The starting design is a nanobody (VHH) of 124 residues directed against spermidine acetyltransferase. The structures and outcomes described here are unverified predictions from a structural model, not measurements.

Target sequence: MIRLEAITKDNFQECIYLDIEEDQKKFVAANIYSIAGAYVALTNKDFIPMIYAIYYKDIMVGFIAMSYELENGAYYYDVYRFMIDKRYQNKGYGKEALQKALEIIRTYPHGKASVVKVIYTKDNLKAKKIYESIGFKDTGSVNSDGEIIAQLHL

Starting nanobody: QVQLVESGGGLVQAGGSLRLSCAASRRFYGVLIMAWFRQAPGKEREFVAKINIGDDSTTYGDSVKGRFTISRDKGKNTVYLQMDSLKPEDTAVYYCAALYYEYEGSRRYLELYWGQGTQVTVSS

Structure prediction before any mutation:
């Protein structure tokens, strides 16, 4: 059973080192940028972050960062970081975590929106397949980093 | 674990009103949202309304806005859905849902819990 758990003083170090080898722990990991960005978003009132560690039973297997944002007069939900640690991939945990996240988003925790957006790199065929299986469709747009934007209607 | 029990469903003529209730079987810790969803035969479950427990802010589905009102009784952990100007298209099983933090020691995780549902039938 997949659970979306709060990030706390007791688990945040494990979260930021996901996909980091033991001998490389002195380097900053990509998850820390999303956690720090969430703090900055709150202090600047830029967007409303929803960030969680992904657990299977007592094992942290991944991380998901979501937001509620306003752009061009329309609110939307966004999944701006989503990863499963390489040790736990190919077990269905990613799809189950995304499905649980969508169930939560459909309660509109921060307000009404018409769509959920995700991003992925063009060469990430695995992510594309997972998103399509859940009902996301490419928008034909890319973000400033060249990542493909897909969306799912709520 | 929290149990949610819906009541107040039934048969009503178009243009009529009903009031649904959702009662929690016990107080639950960390409730963020109480919500109503509905599911008509052959259709997917549809968002109807939610109320944020912390500040009582509300959100409504487009098809019910202006006709339905969600409210709560702080003292009883009970949520209500007042449904006015009912249409045959409102016929569905109505489900209560709670988004809350479950606690296990120092860990806390999100859960979305569902009631069993109550039938609302709107005749022409």
């Amino acid at each position: 059973m997949i659970r979306l758990e709060a990030i706390t003083k007791d688990n945040f170090q494990e979260c930021i080192y996901l996909d980091i080898e033991e001998d490389q722990k002195k380097f900053v990991a990509a998850n820390i940028y999303s956690i720090a960005g969430a703090y900055v978003a709150l202090t600047n009132k830029d967007f409303i972050p929803m960030i969680y560690a992904i657990y299977y039973k007592d094992i942290m297997v991944g991380f998901i960062a979501m937001s509620y944002e306003l752009e061009n007069g329309a609110y939307y939900y966004d999944v701006y970081r989503f990863m499963i640690d390489k040790r736990y991939q190919n077990k269905g945990y990613g799809k189950e975590a995304l499905q649980k996240a969508l169930e939560i988003i459909r309660t509109y925790p921060h307000g009404k929106a018409s769509v959920v957006k995700v991003i992925y790199t063009k060469d990430n065929l695995k992510a594309k397949k997972i998103y399509e299986s859940i009902g996301f469709k490419d928008t034909g747009s890319v973000n400033s980093d060249g990542e493909i934007i897909a969306q799912l209607h709520l | 674990q929290v149990q949610l029990v819906e009541s107040g469903g039934g048969l009503v003529q178009a243009g009529g009103s009903l009031r649904l209730s959702c009662a929690a079987s016990r107080r639950f810790y960390g409730v963020l949202i109480m919500a109503w969803f509905r599911q008509a035969p052959g259709k997917e479950r549809e968002f109807v309304a939610k109320i944020n427990i912390g500040d009582d802010s509300t959100t409504y589905g487009d098809s019910v806005k202006g006709r339905f009102t969600i409210s709560r009784d702080k003292g009883k952990n009970t949520v209500y859905l007042q449904m006015d100007s009912l249409k045959p298209e409102d016929t569905a099983v109505y489900y209560c849902a709670a988004l809350y933090y479950e606690y296990e020691g120092s860990r806390r995780y999100l859960e979305l819990y569902w009631g069993q549902g109550t039938q609302v039938t709107v005749s022409s």

Residues are numbered sequentially along each chain, not by an antibody scheme. The binder's CDR3 lies along the target's N-terminal strand, where binder Arg108 and Leu110 pair through their backbones with target Ala6 and Leu4. CDR1, CDR2 and the framework meet the end of a target helix and the following loop, from Arg106 to Lys112. Each candidate carries substitutions in the binder and is compared with the reference, the best design so far, which is initially the starting design.

L110K with E111T is predicted to destabilize the complex greatly, and the pair is discarded. In the reference, binder Leu110 rests against target Tyr52 and Ile104, while binder Glu111 only grazes target Arg3 and Lys100. The candidate has no reliable pose, so its contacts cannot be read. A charged lysine on a hydrophobic patch is a plausible cause, although the loss of the glutamate may contribute.

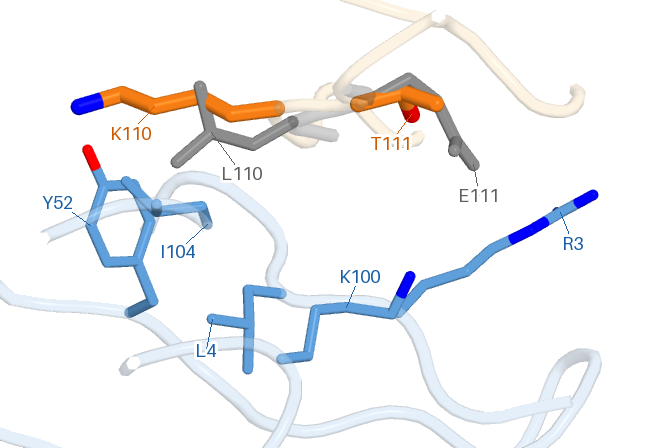
L110K and E111T laid onto the earlier design's pose near target Arg3, Leu4, Tyr52, Lys100 and Ile104, with old side chains gray, new ones orange and target residues blue. Only one of the repeated predictions is pictured each time, with dashes for its possible hydrogen bonds; a bond that most other predictions lack is treated as absent in the text.

For L32P with R108Y, the predicted call is worse, and the reference stands. Position 32 in CDR1 has no persistent target contact as either leucine or proline. The binder's new Tyr108 keeps the arginine's backbone hydrogen bond and packing with target Ala6. The contacts therefore do not explain the decline, although proline could be restricting the shape of CDR1.

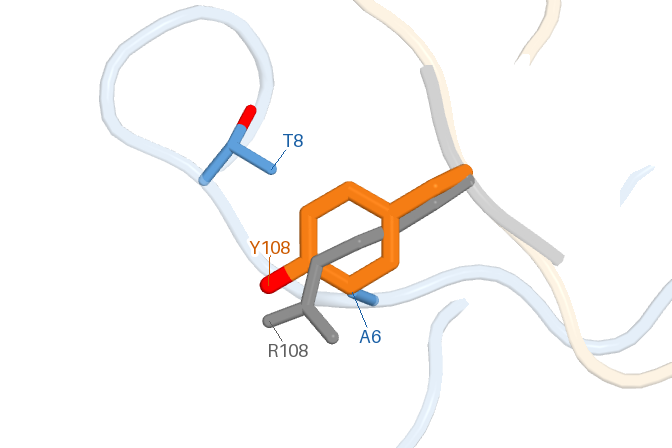
R108Y beside target Ala6 and Thr8.

The binder bearing L110W is expected to hold the target less well than the reference and is set aside. Tryptophan preserves the backbone bond to target Leu4 and adds a hydrogen bond to target Tyr52, but it gives up the leucine's packing on target Ile104. Nearby, binder Tyr101 loses its hydrogen bond to that tyrosine, and binder Arg108 no longer rests on target Ala6. The large ring probably fits this patch poorly, and a few contacts gained elsewhere do not compensate.

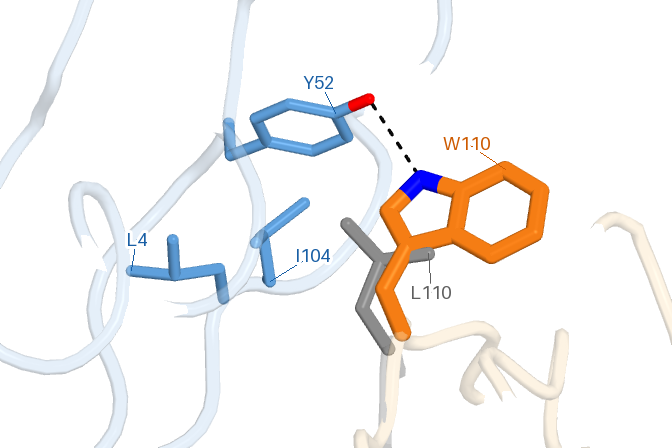
L110W with target Leu4, Tyr52 and Ile104.

R107N produces far looser predicted binding and is dropped. Binder Arg107 in CDR3 forms salt bridges with target Glu5 and Asp58, lies against target Tyr55 and hydrogen-bonds to the backbone of target Lys57. With asparagine, the model finds no dependable placement for the binder. A short, neutral side chain presumably cannot span this acidic site, and the arginine's interactions appear to outweigh any repulsion from nearby target Arg3.

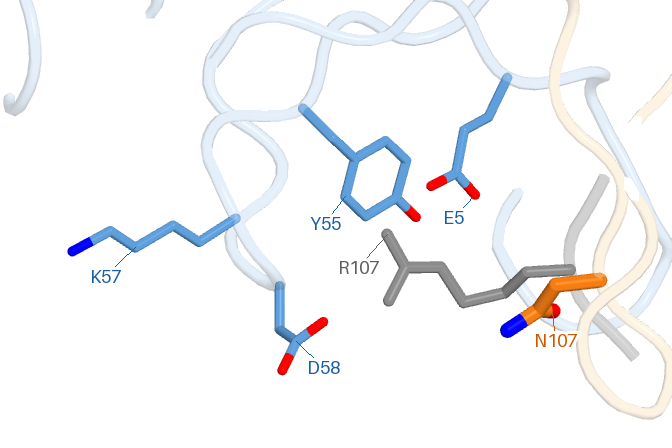
R107N among target Glu5, Tyr55, Lys57 and Asp58.

Between E104Y and the reference, the predicted advantage goes to the reference by a wide margin. Binder Glu104 in CDR3 forms a salt bridge with target Arg3, whereas the tyrosine makes no lasting contact. Binder Arg107 is no longer close to the like charge of target Arg3, but any relief is insufficient. The glutamate may both anchor the loop and offset the positive charge gathered here.

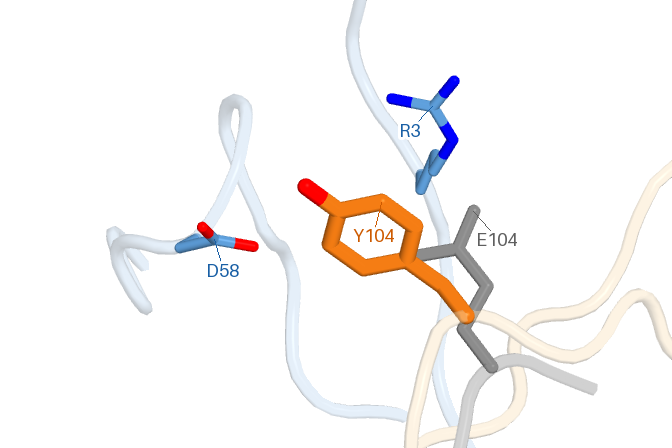
E104Y near target Arg3 and Asp58.

The interface with I33F is likely far worse than that of the reference, which is retained. Binder Ile33 in CDR1 sits against target Pro109, and with phenylalanine the complex has no trustworthy pose. The likely inference is that the space beside the proline does not comfortably admit an aromatic ring.

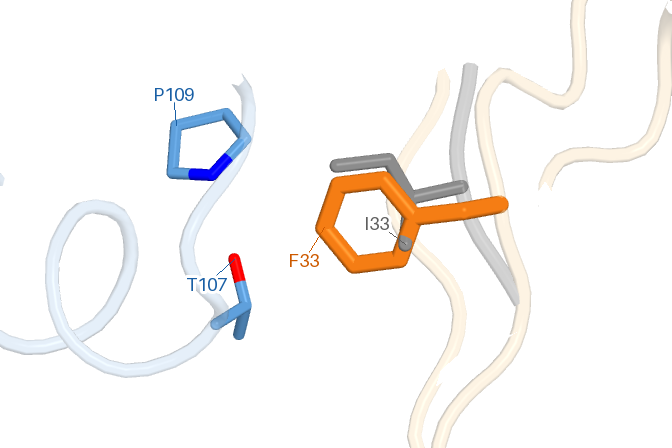
I33F beside target Thr107 and Pro109.

E104D with R108A is predicted to destabilize the complex, and neither substitution is kept. The binder's Asp104 retains the negative charge but loses the salt bridge to target Arg3, probably because it is one methylene shorter. Binder Ala108 keeps the backbone bond to target Ala6 without the packing. Hydrogen bonds from binder Tyr101 to target Tyr52 and from binder Ser106 to target Asp10 also disappear. Either truncation could be responsible.

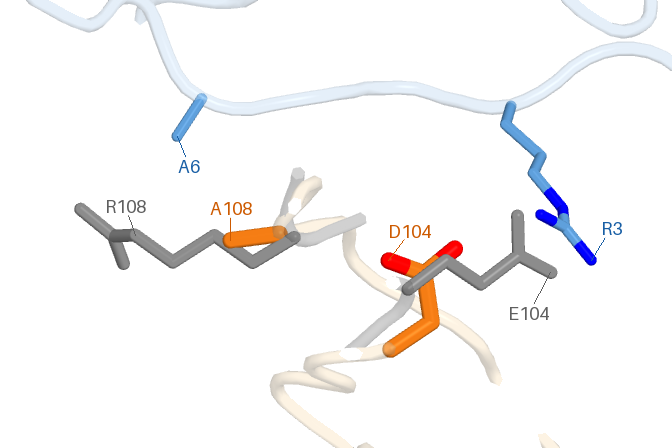
E104D and R108A with target Arg3 and Ala6.

For I33V with Y101H, the predicted call is better, and this candidate becomes the reference. Binder Val33 maintains the contact with target Pro109 using a smaller side chain, and the backbone of binder Tyr60 gains a hydrogen bond to target Lys112. In CDR3, His101 gives up the tyrosine's hydrogen bond and packing with target Tyr52, so these appear dispensable. Valine may let the target loop settle more comfortably, but the gain cannot be assigned to either substitution alone.

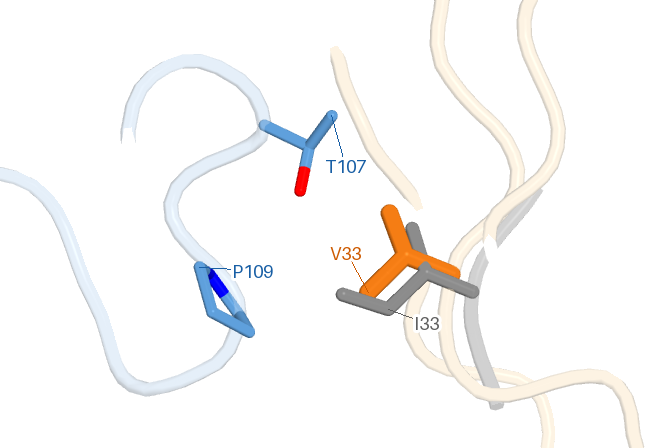
I33V beside target Thr107 and Pro109.

The binder bearing K50N is expected to hold the target better than the reference, and the substitution is carried forward. Binder Lys50 in CDR2 lies against target Tyr108 and hydrogen-bonds to its backbone, while asparagine bonds to the backbones of both target Thr107 and Tyr108. A compact amide seems well suited to the main-chain groups exposed where the helix ends. The improvement comes despite lost links from binder Asn52 to target Pro109, binder Tyr60 to target Lys112, and binder Glu111 to target Lys100, a salt bridge present in the previous reference.

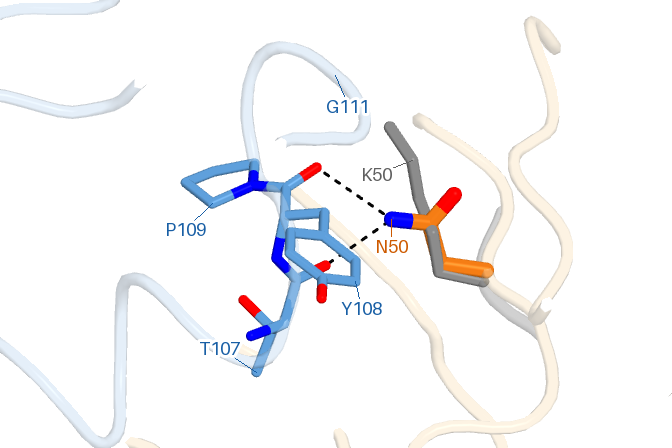
K50N with target Thr107, Tyr108, Pro109 and Gly111.

L32Q produces tighter predicted binding and joins I33V, Y101H and K50N in the reference. Whereas leucine makes no persistent contact, binder Gln32 hydrogen-bonds to the backbone of target Pro109. The bond from binder Tyr60 to target Lys112 also returns. Glutamine probably combines the reach and the hydrogen-bond donor needed to engage the proline's carbonyl.

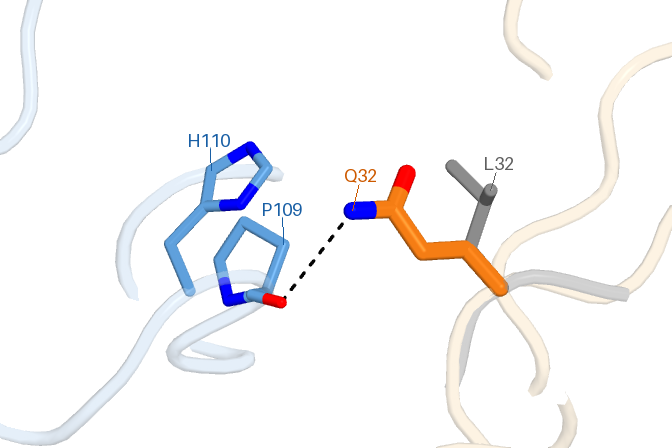
L32Q near target Pro109 and His110.

Between Q32F with L112N and the reference, the predicted advantage lies heavily with the reference. Binder Phe32 trades the hydrogen bond for packing on target Pro109 and His110. In CDR3, binder Leu112 lies against Glu103 and Thr107 of the target helix, which the asparagine scarcely reaches. A polar bond and a nonpolar contact are thus lost together, and their shares of the decline cannot be separated.

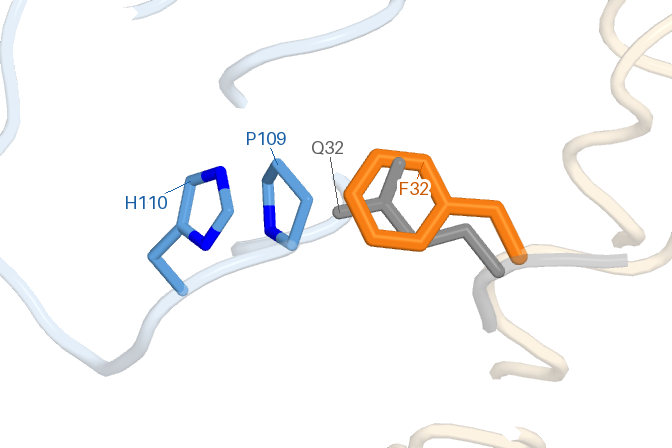
Q32F against target Pro109 and His110.

The interface with R108I and L110I is likely about equal to that of the reference, which stays in place. Both isoleucines preserve the backbone pairing and packing of the residues they replace, and binder Ile110 also touches target Leu4 through its side chain. Hydrogen bonds from binder Gln32 to target Pro109 and from binder Tyr109 to target Arg3 are lost. Unless opposing effects cancel, binder position 108 does not need a positive charge, and position 110 accepts another aliphatic residue of similar size.

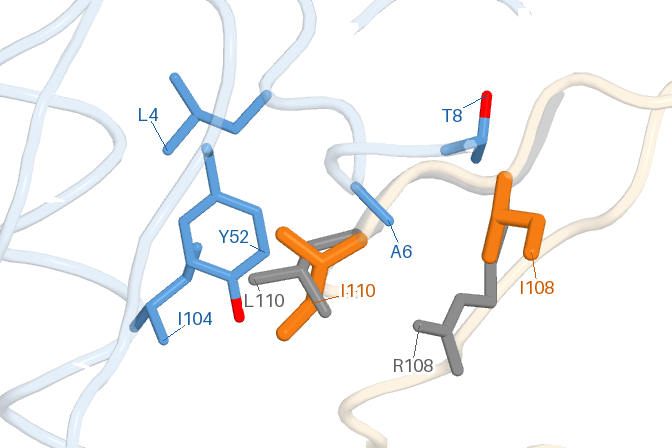
R108I and L110I with target Leu4, Ala6, Thr8, Tyr52 and Ile104.

Q32D with N50K is predicted to destabilize the complex and is not adopted. Binder Asp32 has no stable contact, consistent with a short carboxylate that cannot donate a hydrogen bond to a carbonyl. Binder Lys50 resumes its earlier contacts with target Tyr108 but lacks the bond to target Thr107. Binder Asn52 regains its bond to target Pro109, and binder Arg107 adds packing on target Glu5, without making up the difference. Both substitutions remove an amide that was favorable when introduced alone, so both may contribute.

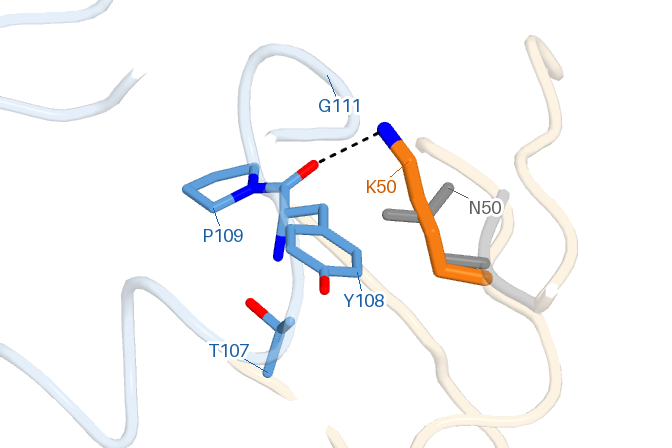
N50K with target Thr107, Tyr108, Pro109 and Gly111.

For V33F, the predicted call is far worse, so valine stays. The ring touches target Thr107 as well as Pro109, and binder Phe47 also gains contact with that threonine. However, the hydrogen bonds from binder Gln32 to target Pro109 and from binder Tyr60 to target Lys112 are lost. Together with I33F, this suggests that bulk here pushes the target loop out of register with its polar partners.

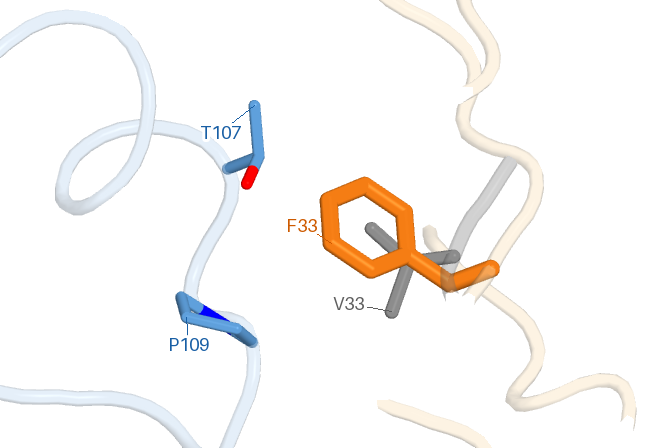
V33F against target Thr107 and Pro109.

The binder bearing L112F is expected to hold the target much less well than the reference and is discarded. Phenylalanine contacts target Glu103 and Thr107 just as leucine does, so the local partners do not explain the result. Farther away, binder Gln32 and Tyr60 again lose their hydrogen bonds to the target loop. The larger ring may shift how the whole binder sits on the helix.

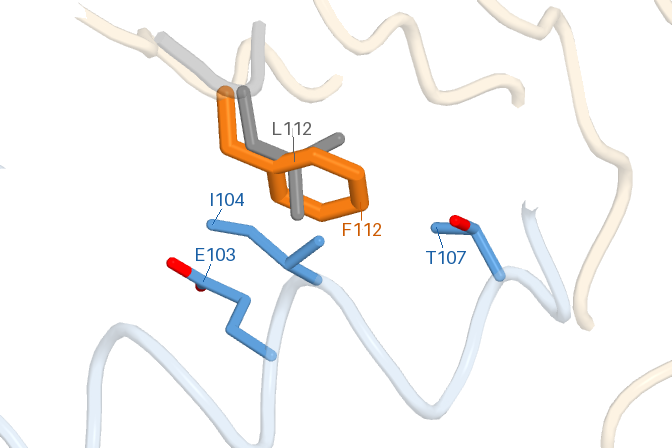
L112F against target Glu103, Ile104 and Thr107.

S106V with Y109N produces far looser predicted binding, leaving the reference unchanged. In CDR3, Val106 still touches target Asp10 but lacks the hydroxyl with which serine bonds to it. Binder Asn109 keeps contact with target Glu5 but loses the tyrosine's hydrogen bond and packing with target Arg3. A new salt bridge from binder Glu111 to that arginine does not compensate. Both a nonpolar group beside a carboxylate and the loss of the aromatic ring are plausible causes.

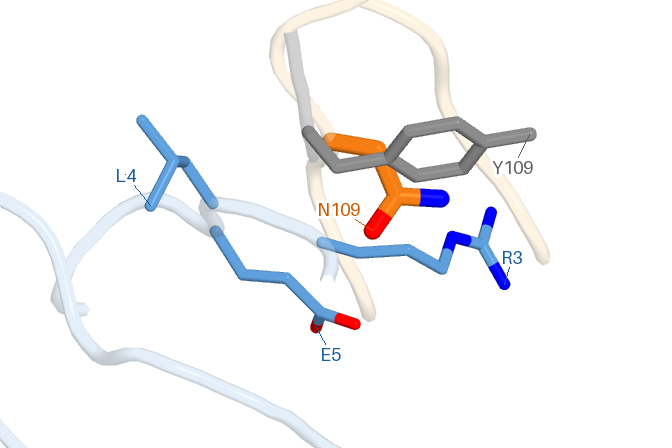
Y109N with target Arg3, Leu4 and Glu5.

The best design overall carries L32Q, I33V, K50N and Y101H. It is predicted to bind far better than the starting design, and its interface is modelled with confidence.

Final nanobody: QVQLVESGGGLVQAGGSLRLSCAASRRFYGVQVMAWFRQAPGKEREFVANINIGDDSTTYGDSVKGRFTISRDKGKNTVYLQMDSLKPEDTAVYYCAALYHEYEGSRRYLELYWGQGTQVTVSS

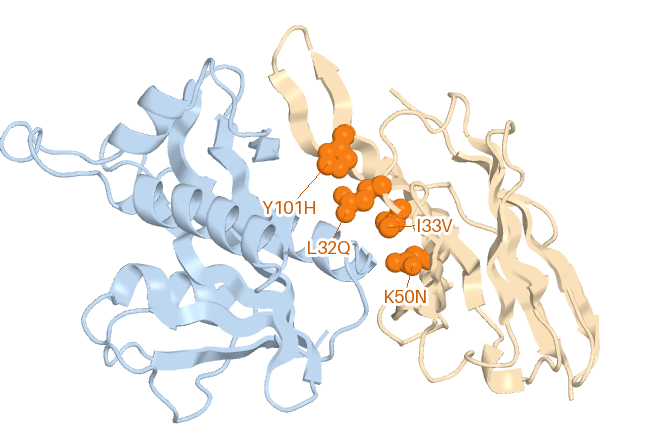
The whole final complex, with the target pale blue, the binder pale orange and the side chains that differ from the start as orange spheres.

Along the target's N-terminal strand, the predictions favor preserving CDR3's backbone pairing and its charged anchors: binder Arg107 for target Glu5 and Asp58, and binder Glu104 for target Arg3. Binder Ser106 and Tyr109 also appear worth keeping, although they are only tested together. Medium-sized aliphatic side chains suit binder positions 110 and 112, with leucine or probably isoleucine at the first and leucine at the second. Position 108 seems to tolerate isoleucine, and position 101 need not touch the target.

At the target's helix end and loop, the predictions favor neutral amides that reach its backbone, namely binder Gln32 and Asn50, alongside a small branched residue such as valine at binder position 33. They disfavor aromatic bulk at binder positions 33, 110 and 112, and shortening or neutralizing the charged anchors. On this surface, an added contact appears to help only when the surrounding fit is preserved.